# Reading the interface between a minibinder and a DUF968 protein

The target, a DUF968 domain-containing protein or possibly one domain of it: MHLTNLAKKPPVGFKTGKPKKNKKYLDKIRQMPCCVCQRFGENQQSPTTAHHPIHERFGTEKVADEKAIPLCEGHHQGLWDQSKIAIHKEPKLWQETYGADYSYS

The starting binder, 75 residues long: NPLQQQQAGMGPAERREFRRLLRRFITFLRNRLRGFRQQLREAKRAGSSRRTIRRLRRDIRSVAQDLRRAIEALQ

This is the structural model for those sequences.
């Protein structure tokens, strides 16, 4: 019954692919305090950026902008603010220290 | 201390997990503080710029404050 209709309606996310951009949401995220600095009471030393979660995702699908979390540059890329653990430099250490990034959504 | 206030709002399992993370965070901060202090000593010996010395001193103060608050939150 629904098996013959499966060809008409593939699994959710399988064919739809890319999430739509949401610039307003990302701009809002960039105005927020860093969520890790807030949770752990750290002094924020760099401006907030929007980070799309990378931990324990199923598949390779791109993360929607609405899932982005506010991370200071030091917790995010750590290119010039080297006072923090940067998730893109040490993703395992970051997770072990702060928990999974998607838990901050 | 905001970290203690956060814990008061957590259930037992959530609080145990947060305290486990907090202990990892304290270990990281102790290591980072040691590293910054070493860098400051080396920068002074090398005659590094005033900007560099100020940055290192600021980083040391910030990490030391974070460490004190985190340790207090476990007591």
């Amino acid at each position: 019954m629904h098996l013959t209709n499966l060809a008409k309606k593939p699994p959710v996310g399988f064919k739809t692919g890319k999430p739509k951009k949401n610039k307003k949401y990302l701009d809002k995220i960039r105005q927020m305090p860093c969520c890790v600095c807030q949770r752990f009471g750290e002094n924020q030393q760099s401006p907030t950026t929007a980070h799309h979660p990378i931990h324990e995702r199923f598949g390779t699908e791109k993360v929607a902008d609405e899932k982005a979390i506010p991370l200071c540059e030091g917790h995010h890329q750590g290119l010039w603010d080297q006072s923090k653990i940067a998730i893109h430099k040490e993703p395992k250490l970051w997770q072990e220290t702060y928990g999974a990034d998607y838990s901050y959504s | 201390n905001p970290l203690q206030q956060q814990q008061a709002g957590m259930g037992p399992a959530e609080r145990r997990e947060f305290r486990r993370l907090l202990r990892r965070f304290i270990t990281f901060l102790r290591n980072r503080l040691r590293g910054f202090r070493q860098q400051l000593r080396e920068a002074k010996r090398a005659g590094s710029s005033r900007r560099t010395i100020r940055r290192l001193r600021r980083d040391i103060r910030s990490v030391a404050q974070d460490l004190r608050r985190a340790i207090e939150a476990l007591q």

The site has three main parts: a stretch of the target from R39 to Q45 that passes from helix into loop, a helical patch around E96, T97 and Y98, and a loop around Q82 to I85. Binder helix 2 reaches across all three, helix 1 meets target R39 and F40, and helix 3 runs beside the target loop from G41 to Q45.

Every structure and binding outcome described here is computed, not measured. Each round makes several substitutions in the baseline, the best design so far, which at first is the starting binder.

## The surface around target F40

Round 1 makes Q6->M + F25->H + S62->N. Of this variant and the baseline, the better predicted binder is the baseline, by far. Binder F25 normally rests against target F40, E42, T97 and Y98, while binder Q6 and S62 hydrogen-bond to the target's R39 backbone and Q45, respectively. Histidine puts a polar ring on a largely nonpolar surface, and methionine gives up the hydrogen bond of Q6. Either could hurt, but the variant cannot be placed reliably on the target, so its contacts are unknown.

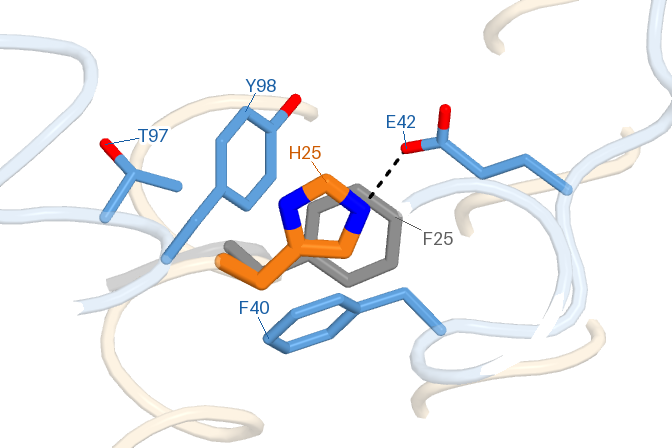
Binder F25->H beside target F40, E42, T97 and Y98, with the old side chain in gray, the new one in orange and target residues in blue. The close-ups each come from a single predicted structure, whose polar contacts are dashed; a bond that most other predictions lack is treated as absent in the text.

Round 2 makes F25->L + R69->L, and predicted binding deteriorates sharply relative to the baseline. Leucine keeps position 25 hydrophobic but lacks the broad, flat face of phenylalanine. At position 69, it cannot reproduce the arginine's hydrogen bond to the backbone of target G41. No dependable complex emerges, and the two losses cannot be separated.

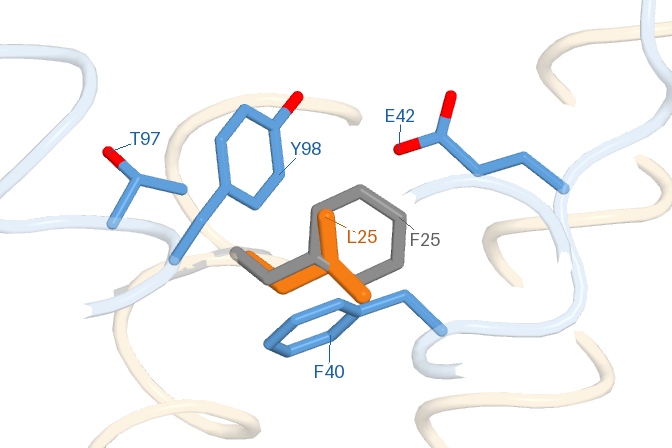
Binder F25->L, overlaid on the baseline pose, near target F40, E42, T97 and Y98.

In round 3, Q6->S + F18->Q probably impairs binding severely. Binder Q6 and F18 both lie against target R39, and F18 also touches target F40. Serine is shorter than glutamine, and glutamine is far more polar than phenylalanine, so the pair plausibly strips cover from this corner. The model finds no convincing placement.

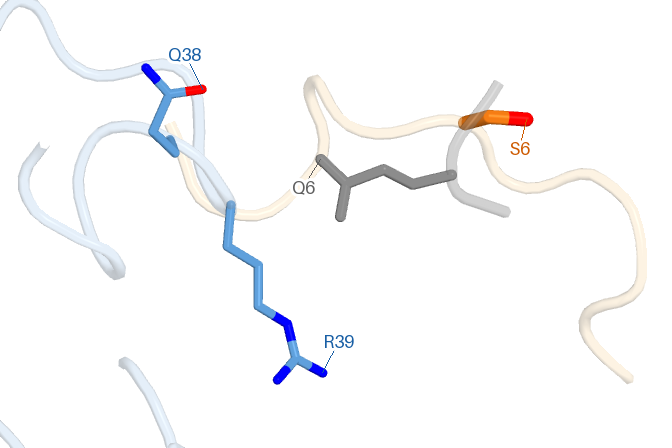
Binder Q6->S beside target Q38 and R39.

In round 4, F25->Y + D66->Q + R69->M is likely a major setback. Binder D66 sits close to target E42, one negative charge beside another, so a neutral glutamine looks reasonable. However, tyrosine adds a hydroxyl that must find room and a partner, and methionine forfeits the bond from binder R69 to target G41. With the binding geometry unresolved, any benefit at position 66 stays hidden.

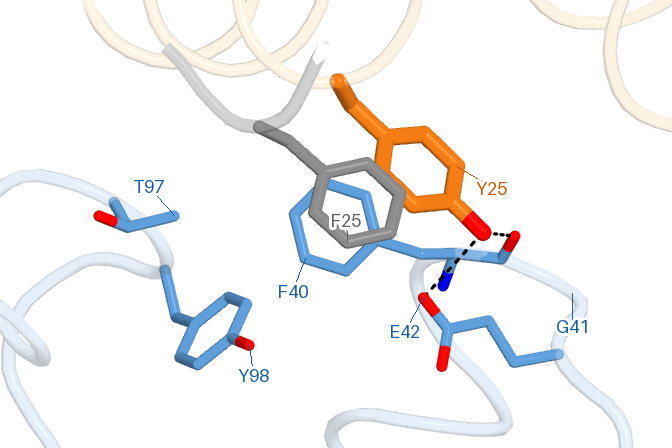
Binder F25->Y among target F40, G41, E42, T97 and Y98.

## Along binder helix 2

Round 5 makes Q6->E + R32->Q. Between this variant and the baseline, the prediction strongly favors the baseline. Binder R32 donates hydrogen bonds to the backbone of target Q82 and S83, a job for which glutamine has less reach and no charge. Glutamate at position 6 might attract target R39, but it cannot donate a hydrogen bond to a backbone carbonyl as glutamine can. The variant has no well-defined position on the target.

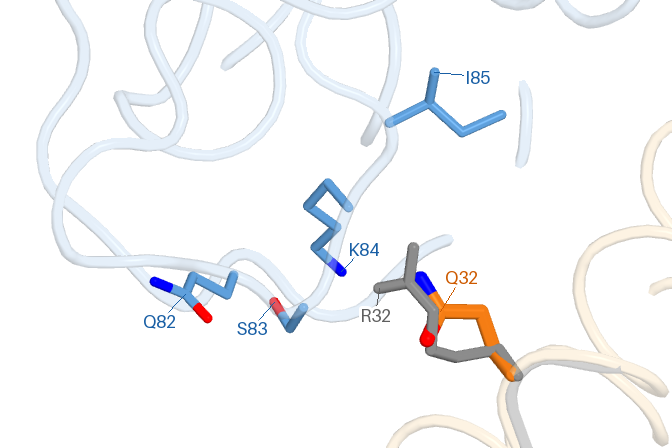
Binder R32->Q, overlaid on the baseline pose, near target Q82, S83, K84 and I85.

With Q6->E + F25->M in round 6, modelled binding falls steeply, again without a trustworthy complex. Flexible methionine may be a poor substitute for a rigid ring against target F40 and Y98. Yet Q6->E also appears in the previous round, so the glutamate could account for both results.

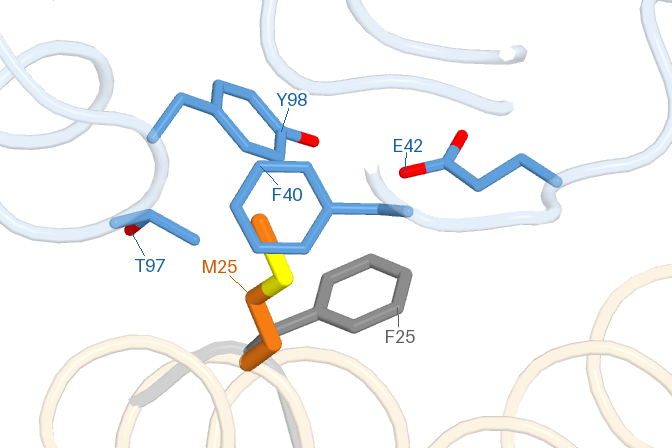
Binder F25->M, overlaid on the baseline pose, near target F40, E42, T97 and Y98.

In round 7, L21->A + D66->I probably weakens binding a great deal. Binder L21 nestles against target F40 and Y98, where alanine would leave a gap. Isoleucine removes the charge beside target E42, but also the side chain's ability to hydrogen-bond, as binder D66 does with the backbone of target N43. These remain inferences, since the docking is uncertain.

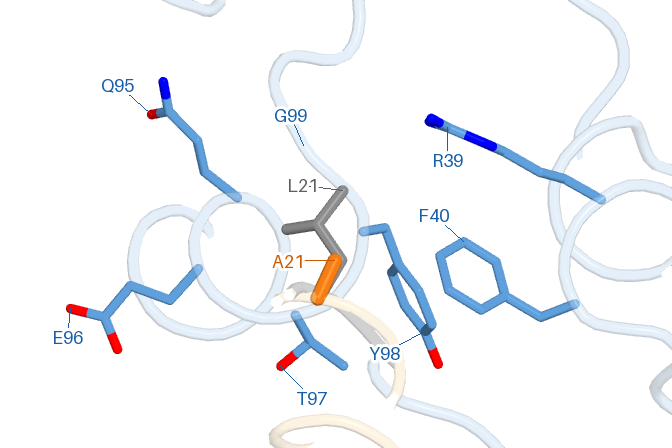
Binder L21->A, overlaid on the baseline pose, near target R39, F40, T97 and Y98.

In round 8, L21->V + R32->K is likely a large step backward, with no reliable bound arrangement. Both substitutions look conservative. Still, valine is shorter than leucine and less comfortable in a helix, while lysine lacks the forked guanidinium group that helps arginine engage the backbone of target Q82 and S83. Matching a residue's chemical class may not be enough. The starting binder remains the baseline.

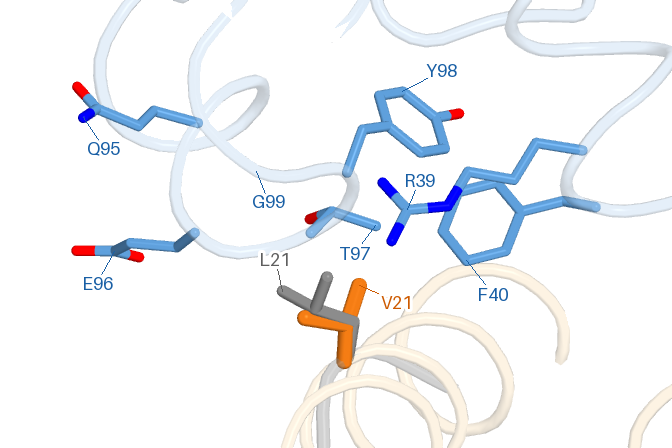
Binder L21->V, overlaid on the baseline pose, near target R39, F40, T97 and Y98.

## Binder helix 3 and the target loops

Round 9 makes S62->N + Q65->R + D66->N. Of this variant and the baseline, the better predicted binder is the variant, by a wide margin. It nevertheless loses hydrogen bonds: binder S62 to target Q45, binder Q65 to target N43, and binder D66 to the N43 backbone. The new N62 and R65 only graze that loop, while N66 still lies against target E42.

The likeliest explanation is relief of charge repulsion, because asparagine keeps the size of aspartate without its negative charge. No variant tests this alone, and rounds 4 and 7 also removed the charge, though with different side chains and companion substitutions. All three changes enter the new baseline.

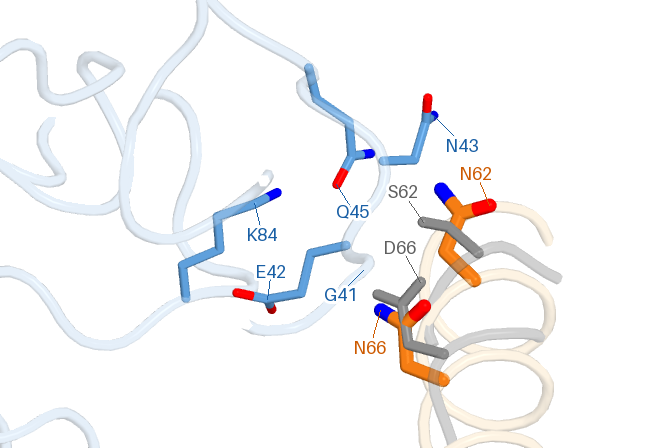
Binder D66->N and S62->N near target G41, E42, N43, Q45 and K84.

Round 10 makes D59->F + N62->S, and predicted binding improves relative to the baseline. Binder D59 only brushes target Q45 and S83, whereas phenylalanine settles against target D81, Q82 and S83. A ring can cover a polar loop by resting on its backbone and side-chain carbons. The restored S62 regains its hydrogen bond to target Q45.

Other contacts shift too. Binder R55 gains a hydrogen bond to the backbone of target W80. Binder R32 trades the backbone of target S83 for that of K84 and forms a salt bridge with target E90. The pair seems to seat the binder more firmly on this loop, though the credit cannot be divided. Both substitutions are carried forward.

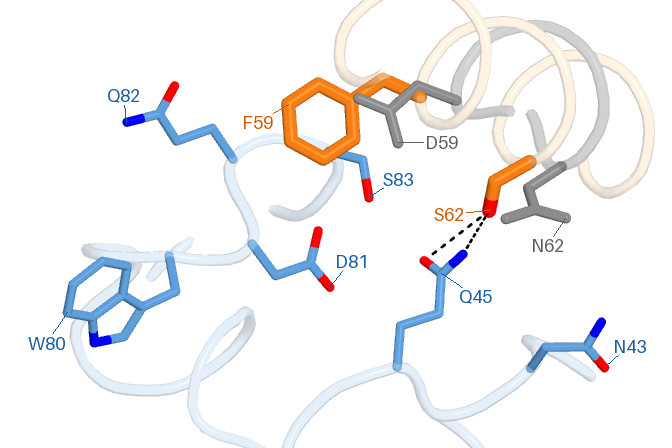
Binder D59->F and N62->S near target N43, Q45, W80, D81, Q82 and S83.

## Around the rim of the site

In round 11, R24->A + F28->W probably does serious harm to binding. Binder R24 leans on target E96 and forms a salt bridge with it, which alanine cannot do. Binder F28 fits against target K84 and I85, where tryptophan may be too bulky. The predicted complex is too uncertain to show which matters more.

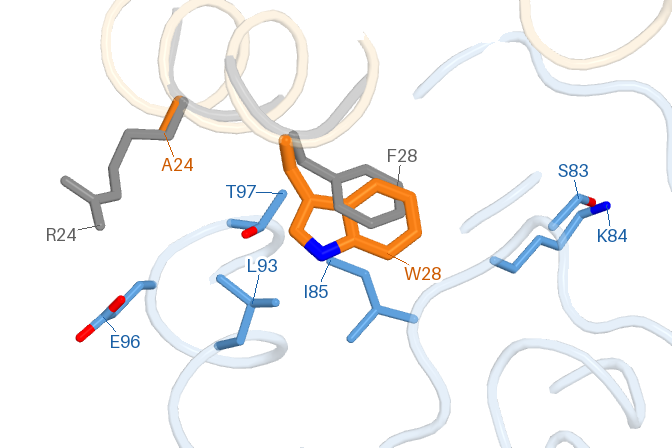
Binder F28->W and R24->A, overlaid on the baseline pose, near target K84, I85, L93, E96 and T97.

In round 12, F36->S + S62->N + N66->Y is likely a heavy loss, and no clear binding mode appears. Serine removes the binder ring that covers target S83, and tyrosine may crowd target E42. Asparagine at position 62 probably gives up the bond to target Q45, but it was tolerated in round 9, making the other two the stronger suspects.

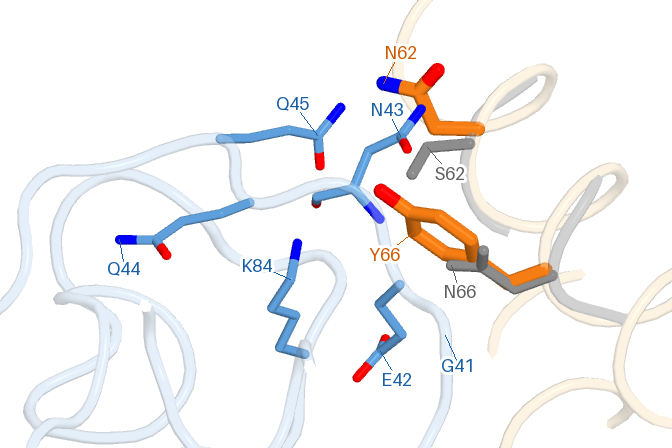
Binder N66->Y and S62->N, overlaid on the baseline pose, near target G41, E42, N43 and Q45.

Round 13 makes L3->Q + R65->S + N66->Y. Of the two designs, the baseline is expected to bind far better. Binder L3 supplies hydrophobic cover for target F40, a role that suits glutamine poorly. Binder R65 has little contact to lose, although its charge might matter. Tyrosine at position 66 again accompanies an unresolved complex, consistent with crowding but not proof of it.

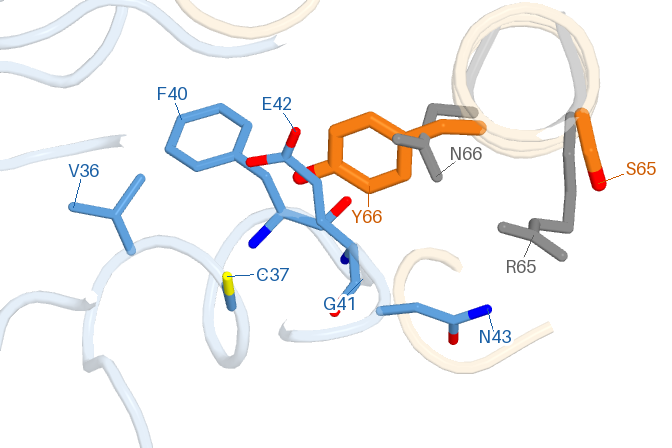
Binder N66->Y and R65->S, overlaid on the baseline pose, near target F40, G41, E42 and N43.

With Q6->Y + F59->D + N66->S in round 14, computed binding drops sharply and no credible placement remains. In the baseline, binder Q6 hydrogen-bonds to the backbone of both target Q38 and R39, which a rigid tyrosine is unlikely to reproduce. Aspartate at position 59 removes the ring and returns a negative charge near target D81, while serine offers target E42 less surface than asparagine does.

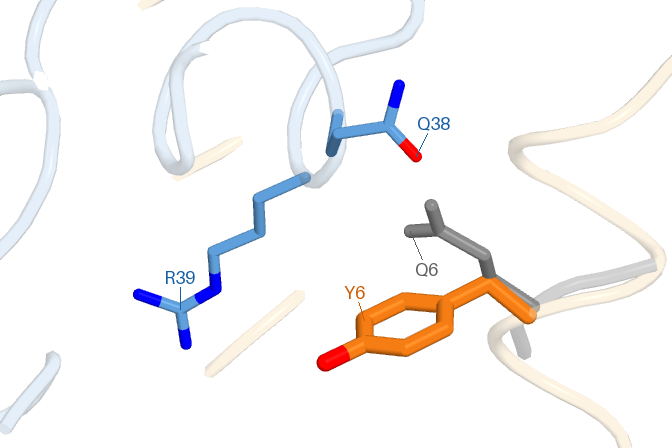
Binder Q6->Y, overlaid on the baseline pose, near target Q38 and R39.

In round 15, Q6->N + F36->W + R69->K probably impairs binding greatly. Here the new contacts can be read. The shorter N6 keeps the bond to the backbone of target R39 but loses Q38. Binder W36 hardly reaches target S83, and K69 has no lasting contact in place of the arginine's bond to target G41.

The effects spread. Binder F28 leaves target K84, and binder R32 loses target K84 and E90 while returning to the S83 backbone. New contacts from binder L21 to target T97 and from binder N66 to the target F40 backbone evidently do not compensate.

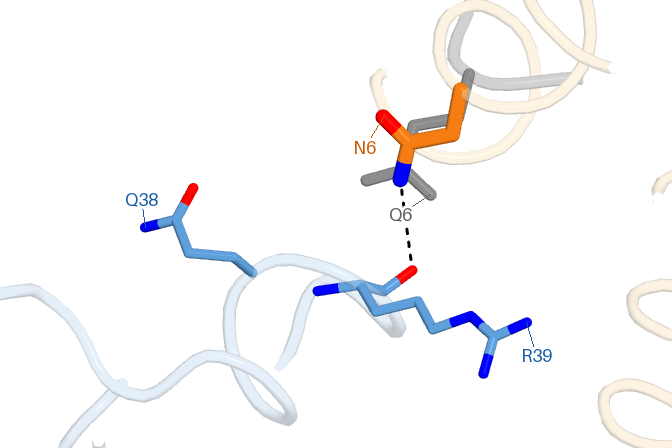
Binder Q6->N beside target Q38 and R39.

In round 16, R32->S + F36->Y is likely a severe setback. Serine is too short to replace binder R32 at the backbone of target Q82 and K84, and it cannot form the salt bridge with target E90. That seems a bigger disturbance than an added hydroxyl beside target S83, but the variant cannot be positioned well enough to check.

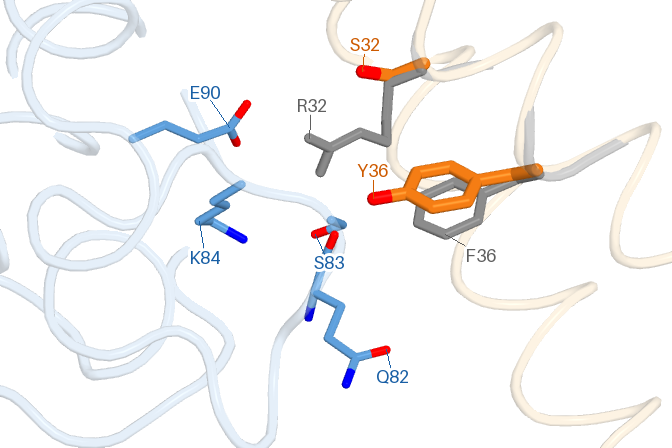
Binder R32->S and F36->Y, overlaid on the baseline pose, near target Q82, S83, K84 and E90.

## The whole interface

The best design is the one from round 10: NPLQQQQAGMGPAERREFRRLLRRFITFLRNRLRGFRQQLREAKRAGSSRRTIRRLRRFIRSVARNLRRAIEALQ

It differs from the start by D59->F + Q65->R + D66->N, all on helix 3. It is predicted to bind far better than the start, with a confidently modelled interface.

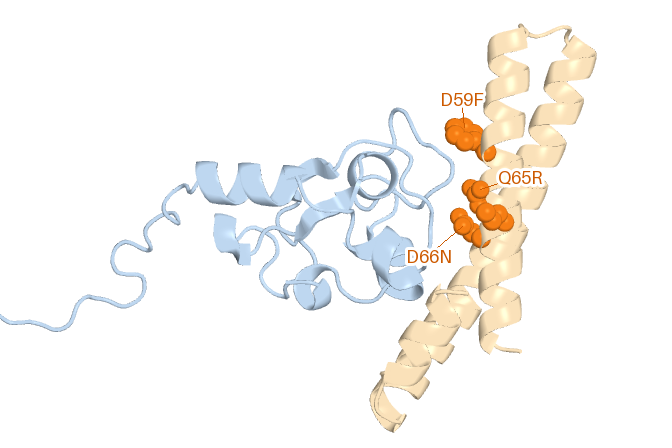
The final complex, with the target in pale blue, the binder in pale orange and side chains that differ from the start as orange spheres.

The predictions favor a hydrophobic center, with binder L3, F18, L21 and F25 gathered around target F40, and L21 and F25 also meeting target Y98. On the target loop from D81 to I85, they favor phenylalanines at binder positions 28, 36 and 59.

Around these, the favored polar side chains have the reach to meet their partners. Binder Q6, R32, R55 and R69 hydrogen-bond to the target's backbone, binder R24 and R32 pair with target E96 and E90, respectively, and the small S62 bonds to target Q45. Beside target E42, the predictions favor a compact, neutral asparagine at position 66. The arginine at 65 is retained, but its contribution is unclear.

Because substitutions always come in groups, the cautions are inferences. The predictions argue against negative charge at binder positions 59 and 66, tyrosine at 66, and smaller or more polar residues in the hydrophobic center. They also discourage assuming that a near relative can replace Q6, F25, R32 or R69, since every variant that changes one of these is expected to bind much worse.